Target, a Pseudomonas DUF2251 domain-containing protein: MPIYLAAESELTVGQALVLEAPAEEGSFIVVFEDDGDTGYFYALDTAAEDNPIHDALHIYNAADVTDGHKPSMVKIGWAVDHRKAVLLINDFPHAVFDFDAKQGYCRSGFPPQIGKGWSEGGHQWDDAALNLFA

Starting nanobody binder, numbered sequentially: QVQLVESGGGLVQPGGSLRLSCVDSRSTLSINFSNWYRQAPGKERELVAALIGRLFRLYADSVKGRFTISRDNAKNTVYLQMRDLKPEDTAVYYCNLIDRDNLGATPWGQGTQVTVSS

Co-folded model of the target and the binder:
Amino acid sequence: MPIYLAAESELTVGQALVLEAPAEEGSFIVVFEDDGDTGYFYALDTAAEDNPIHDALHIYNAADVTDGHKPSMVKIGWAVDHRKAVLLINDFPHAVFDFDAKQGYCRSGFPPQIGKGWSEGGHQWDDAALNLFA
Amino acid sequence: QVQLVESGGGLVQPGGSLRLSCVDSRSTLSINFSNWYRQAPGKERELVAALIGRLFRLYADSVKGRFTISRDNAKNTVYLQMRDLKPEDTAVYYCNLIDRDNLGATPWGQGTQVTVSS
Repeated sequence: MPIYLAAESELTVGQALVLEAPAEEGSFIVVFEDDGDTGYFYALDTAAEDNPIHDALHIYNAADVTDGHKPSMVKIGWAVDHRKAVLLINDFPHAVFDFDAKQGYCRSGFPPQIGKGWSEGGHQWDDAALNLFA
Repeated sequence: QVQLVESGGGLVQPGGSLRLSCVDSRSTLSINFSNWYRQAPGKERELVAALIGRLFRLYADSVKGRFTISRDNAKNTVYLQMRDLKPEDTAVYYCNLIDRDNLGATPWGQGTQVTVSS
């Protein structure tokens, strides 16, 4: 499925950054946050009744990243169906949300389990997730 | 166990301001998500504001530009600053915290009543 670039920014690991990418259709939003300590990717839904957060994926601990002072480019892409999103850092895929399958994938696989019907088998990376964008 | 305590509600005239507080007696990490909800009589509870992570804030359309969510980690307190209050803001306001890593939510407290009337 074709993708489009929804958002991009320069990233220096451990410097505060929020990169928000609402889907152009529907109520889904994905957000990358470096809060100074961690990098996380969130799946949000503004139509959700009790909790706007569907899923949360660990991307990195800032203290563990070597060469983090060198700037990187962070990008968020959406599939044209507005139901799959990918996080790229220096054009390398770090995370995927599939809103149809209710599944997140990240390289660390953390957190290992999540409630409320998303990612019930965990967040372990699977290269097959990239086929959503082929 | 743990129960959040909401405070700061009251009776206020239209156009007035209030600041609500939500105290977490647990010594939780600052990575929790923080939310404010409200429920008027005969209506469903609705999300008013969310602090997602430390930096991203989400607001209901009806309160954008008037309400601000914030967190003071040293005091384990989440705030909702309400300005330019309107009669339709009358409700019991509740907070909860959501753990970023398992999305488990704290139980509802008793809430704090906000009444806006002329």

All structures and outcomes here are computed predictions, and real binding may differ.

## Variant 1

Binder F56 rests on target V18, E20, V31 and L44, and binder L103 on target I53, H54 and I114. Would dropping F56I/L103V from the panel mean missing a better binder?

Result: No, predicted binding falls sharply, and the starting design remains the current lead. No reliable pose emerges; the smaller side chains may underfill both patches.

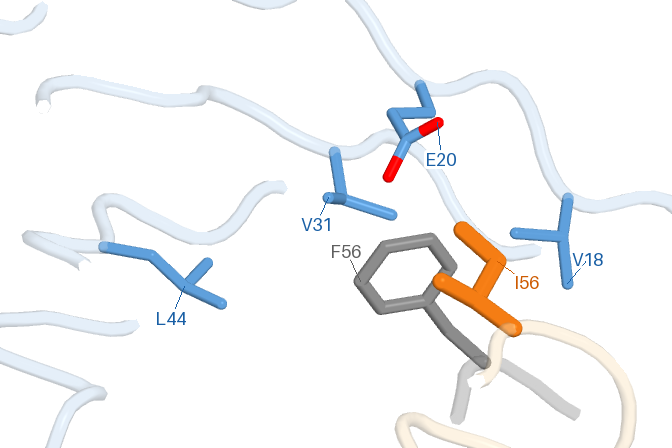
F56I (old side chain gray, new orange) beside target V18, E20, V31 and L44 (blue). Each close-up shows one of several predicted models, with close polar atoms joined by dashes; the text goes by what most predictions agree on, which may be fewer bonds.

## Variant 2

Binder R54 forms salt bridges with target D35 and D37 and a backbone hydrogen bond with E33. Binder N102 grazes target Q113, I114 and G115. Does R54K/N102T favor or disfavor binding?

Result: It favors predicted binding and becomes the current lead. K54 keeps arginine's contacts, T102 grazes target I114, and binder R100 gains a salt bridge to target D35. Neither mutation can be credited alone.

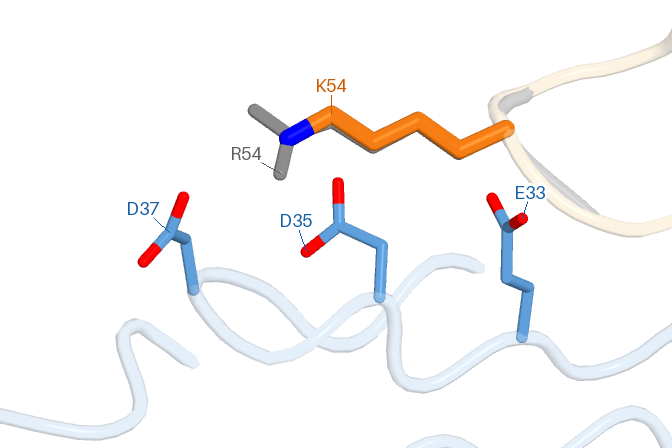
R54K beside target E33, D35 and D37.

## Variant 3

Binder R100 contacts target D35, T38, Y40 and Y42, while binder L103 now meets target I53, D55 and I114. Is R100K/L103Y predicted to be the better binder?

Result: No, it is predicted to be far worse, with no dependable pose. Tyrosine may be too bulky for leucine's place.

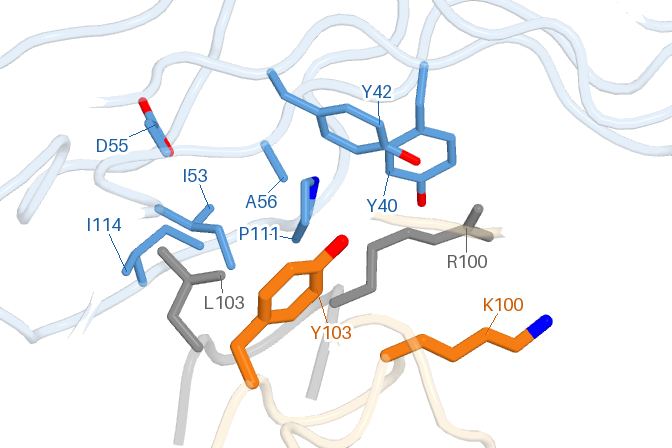
R100K/L103Y overlaid on the earlier pose, near target Y40, Y42, I53 and I114.

## Variant 4

F56K/L103N replaces the binder's ring against target V18, V31 and L44 and its leucine against target I53. Does this tighten or loosen the modelled complex?

Result: It greatly loosens the modelled complex, leaving the pose uncertain. Lysine and asparagine probably suit these hydrophobic surfaces poorly.

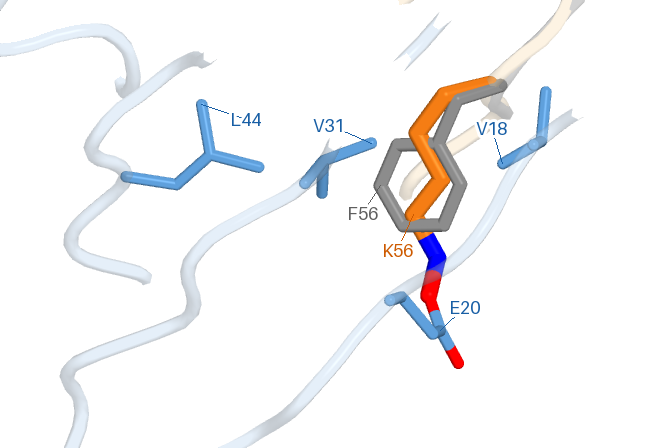
F56K beside target V18, E20, V31 and L44.

## Variant 5

Binder A50 brushes target P52, and binder L103 lies against target I53, D55 and I114. Can you tell whether A50Q/L103D improves or worsens binding?

Result: It worsens predicted binding severely, and no clear pose forms. Target D55 may repel the aspartate, and glutamine may crowd target P52.

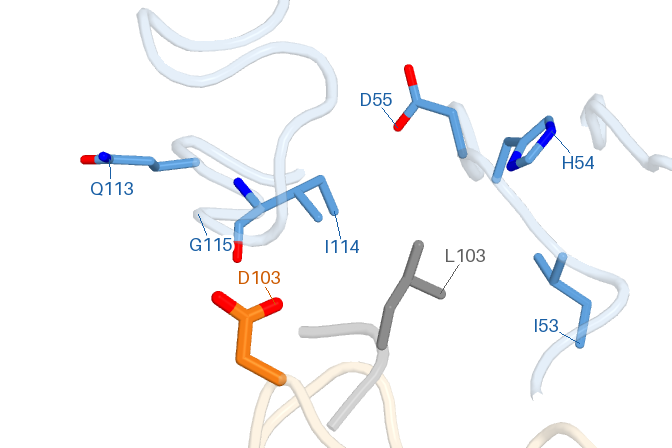
L103D overlaid on the earlier pose, near target I53, D55 and I114.

## Variant 6

Binder F33 touches target Y42 and I53; binder R100 reaches target D35, T38, Y40 and Y42. I'm tempted to drop F33W/R100S. Would I miss a better binder?

Result: No, expected binding declines steeply. W33 keeps the same partners, S100 has no stable contact, and binder D101 loses target Y40 and F110. Tryptophan may fit awkwardly, but the mutations' effects cannot be separated.

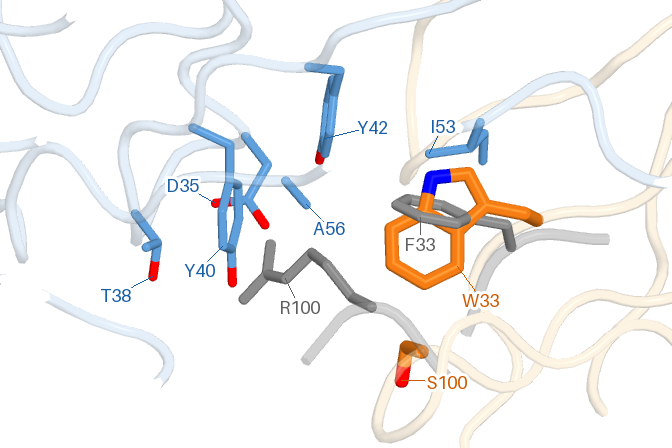
F33W/R100S beside target D35, Y40, Y42 and I53.

## Variant 7

R100G/L103D removes the binder's arginine from target Y40 and Y42 and its leucine from target I53 and D55. Does this favor or disfavor binding?

Result: It strongly disfavors predicted binding. Both new residues merely skim the target near I114. Losing leucine's hydrophobic packing plausibly contributes.

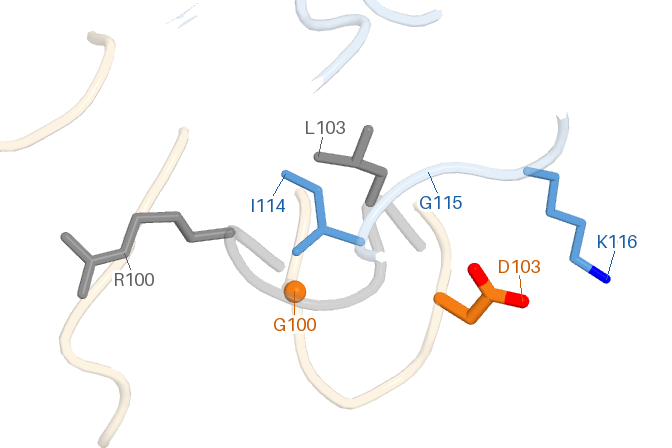
R100G/L103D near target I114, G115 and K116, with the old binder overlaid on the new pose.

## Variant 8

Binder G53 sits just within reach of target E33 and Y42, and binder L58 leans on target T46. Is G53R/L58K predicted to bind better?

Result: No, the prediction is far worse and gives no trustworthy pose. There may be too little room for arginine at 53.

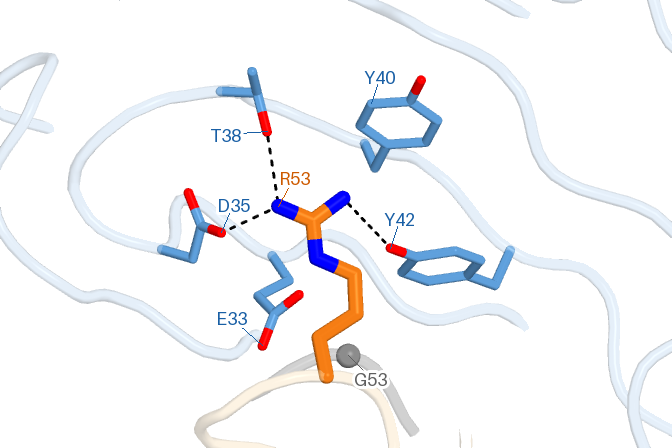
G53R beside target E33, D35 and Y42.

## Variant 9

Binder K54 pairs with target D35 and D37. Binder L55 touches target A16, V18 and E33, its backbone hydrogen-bonding to E33. Does K54R/L55Q tighten or loosen the modelled complex?

Result: Neither; predicted binding is about the same, and the current lead stays. R54 keeps the salt bridges. Q55 loses target A16 but adds hydrogen bonds to E33 and the D34 backbone, perhaps an even trade.

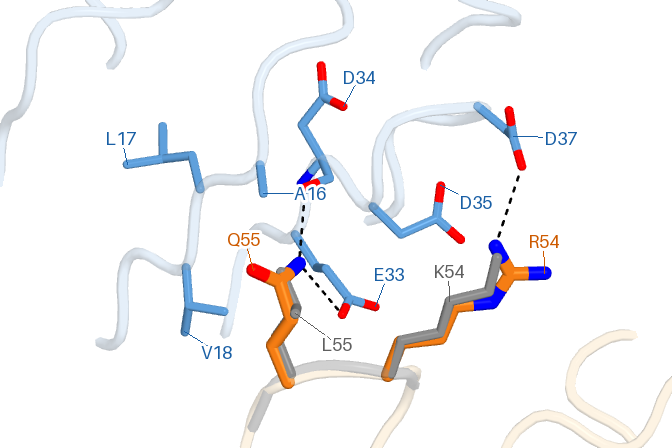
K54R/L55Q beside target A16, E33, D34, D35 and D37.

## Variant 10

Binder F33 and L103 both press against target I53, and F33 also meets target Y42. Can you tell whether F33Y/L103V improves or worsens binding?

Result: It greatly worsens predicted binding, with no reliable pose. L103V also appears in variant 1, suggesting that valine is too short, though neither variant isolates it.

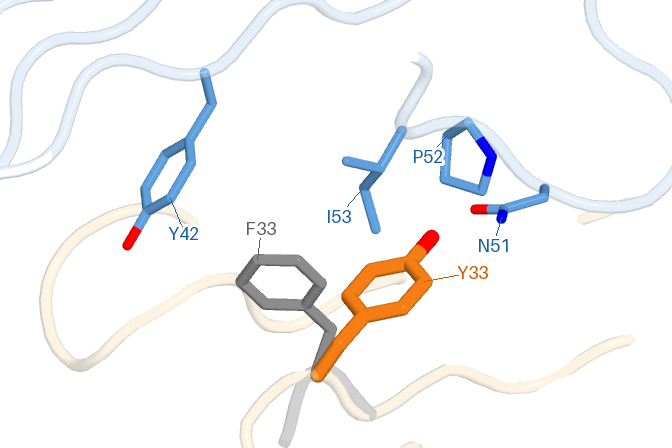
F33Y overlaid on the earlier pose, near target Y42 and I53.

## Variant 11

Binder F56 covers target V18, E20, V31 and L44, and binder I98 touches target N51. Would discarding F56Y/I98V mean missing a better binder?

Result: Yes, keep it; it is predicted to bind better and becomes the current lead. Y56 retains the ring's packing and adds a hydrogen bond to target E20, while V98 still touches target N51. Binder Y37 trades its hydrogen bond to the target backbone at D50 for bonds at A48 and N51. Tyrosine seems suited to a hydrophobic patch with an acidic edge, though either mutation may contribute.

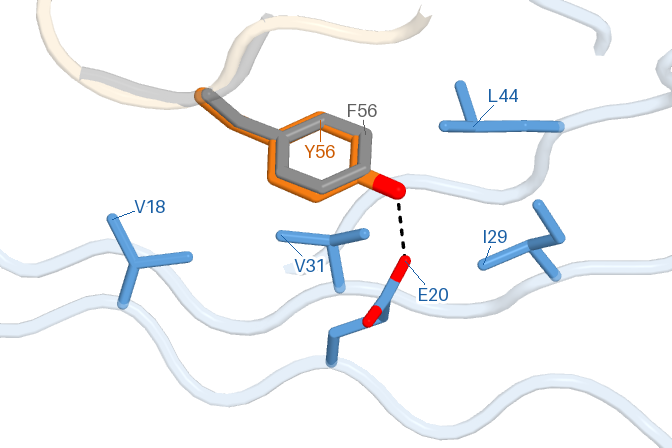
F56Y beside target V18, E20, V31 and L44.

## Variant 12

Binder F33 contacts target Y42 and I53. Binder R100 hydrogen-bonds to target T38 and lies against Y40 and Y42. Does F33Y/R100A favor or disfavor binding?

Result: It favors predicted binding and becomes the current lead. Y33 hydrogen-bonds to target Y42 and still touches I53. A100 has no lasting contact, while the binder's L103 backbone gains a hydrogen bond to target N51. The new bonds may outweigh the lost contacts, so losing arginine is unlikely to explain variants 6 and 7 by itself.

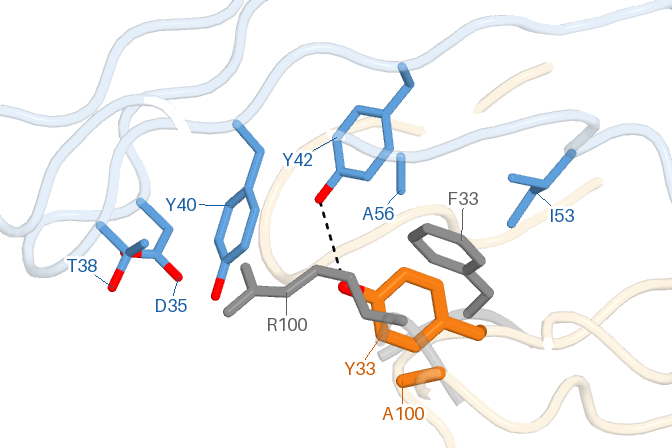
F33Y/R100A beside target T38, Y40, Y42 and I53.

## Variant 13

Binder Y33 engages target Y42 and I53, while binder A105 grazes target D50 and N51. Is Y33I/A105P predicted to be the better binder?

Result: No, it is predicted to be much worse. I33 keeps target I53 but cannot hydrogen-bond to Y42, and P105 has no stable contact. The lost bond may matter, and proline may distort CDR3.

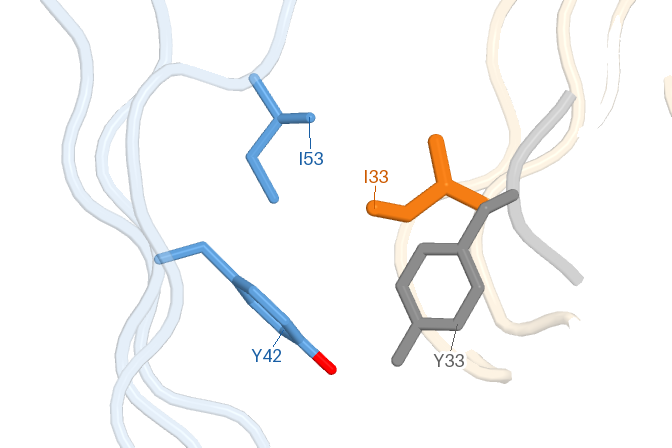
Y33I beside target Y42 and I53.

## Variant 14

Binder Y33 hydrogen-bonds to target Y42, and binder L58 spans target T46 and P52. Does Y33N/L58I tighten or loosen the modelled complex?

Result: It loosens the modelled complex. N33 touches target P52 and I53 but appears too short to reach Y42, and I58 keeps only target T46. Either loss could contribute.

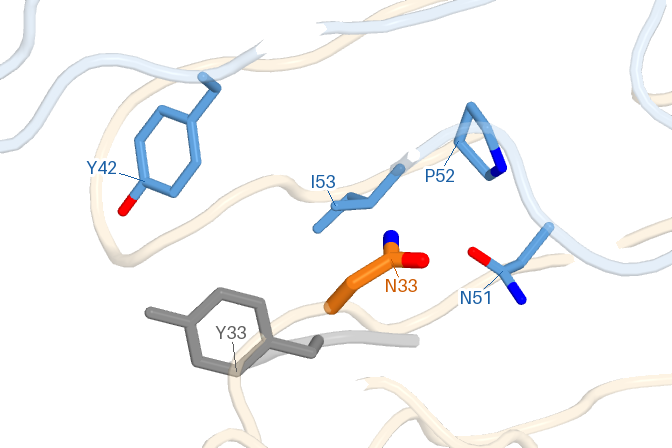
Y33N beside target Y42, P52 and I53.

## Variant 15

Binder G53 brushes target E33 and Y42; binder L103 holds target N51, I53 and D55. Can you tell whether G53P/L103M improves or worsens binding?

Result: It worsens predicted binding sharply. M103 keeps leucine's contacts and P53 gains a backbone hydrogen bond to target Y42, while binder Y33 loses its own bond there. These contacts do not readily explain so large a decline.

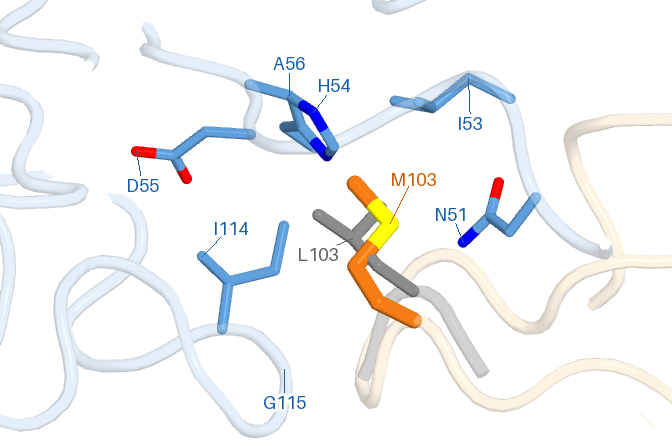
L103M beside target N51, I53 and D55.

## Variant 16

Binder V98 and L103 both contact target N51, and L103 also meets target I53 and D55. If I drop V98T/L103H, do I miss a better binder?

Result: No, predicted binding is far weaker. T98 still touches target N51, but H103 makes no steady contact, suggesting that histidine cannot replace leucine's packing.

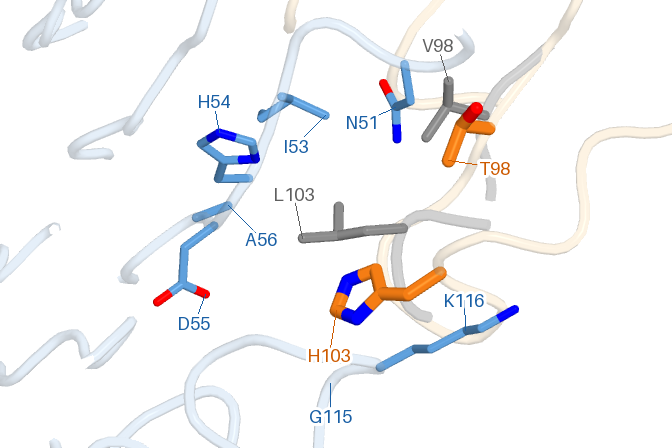
V98T/L103H beside target N51, I53 and D55.

## Variant 17

Binder L55 lies along target A16, V18, E33 and D35, and binder V98 against target N51. Does L55Q/V98Y favor or disfavor binding?

Result: It strongly disfavors predicted binding. Q55 bonds as in variant 9, Y98 reaches target I114 instead of N51, and binder L103 loses target N51 and I53. Since variant 9 tolerates L55Q, the bulky tyrosine is the likelier cause.

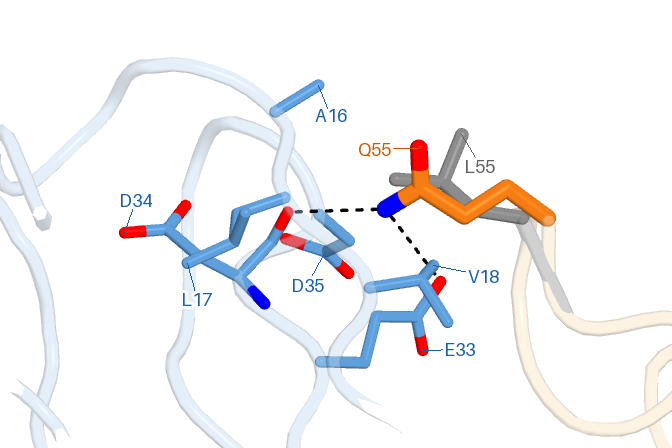
L55Q beside target V18, E33 and D34.

## What the target wants

The best design is variant 12, which carries F33Y/R54K/F56Y/I98V/R100A/N102T and is predicted to bind far better than the start.

Final sequence: QVQLVESGGGLVQPGGSLRLSCVDSRSTLSINYSNWYRQAPGKERELVAALIGKLYRLYADSVKGRFTISRDNAKNTVYLQMRDLKPEDTAVYYCNLVDADTLGATPWGQGTQVTVSS

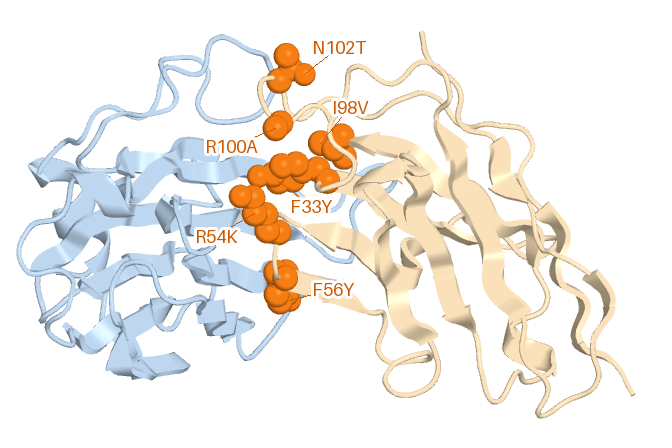
The final complex, with the target pale blue, the binder pale orange and side chains that differ from the start as orange spheres.

The predictions favor tyrosines at binder positions 33 and 56, where a ring covers hydrophobic surface and a hydroxyl can reach target Y42 or E20, respectively. They favor a positive residue at 54, facing target D35 and D37, and leucine at 103, against target I53. Binder I52, L58 and framework Y37 support the interface. Position 55 accepts leucine or glutamine, 98 suits a compact hydrophobic residue, and 100 can be alanine alongside Y33.

The predictions disfavor variants that remove the binder's ring at 33 or 56, replace G53 or L103, or put a large ring at 98. Because the mutations all come in pairs, these preferences for single positions remain inferences.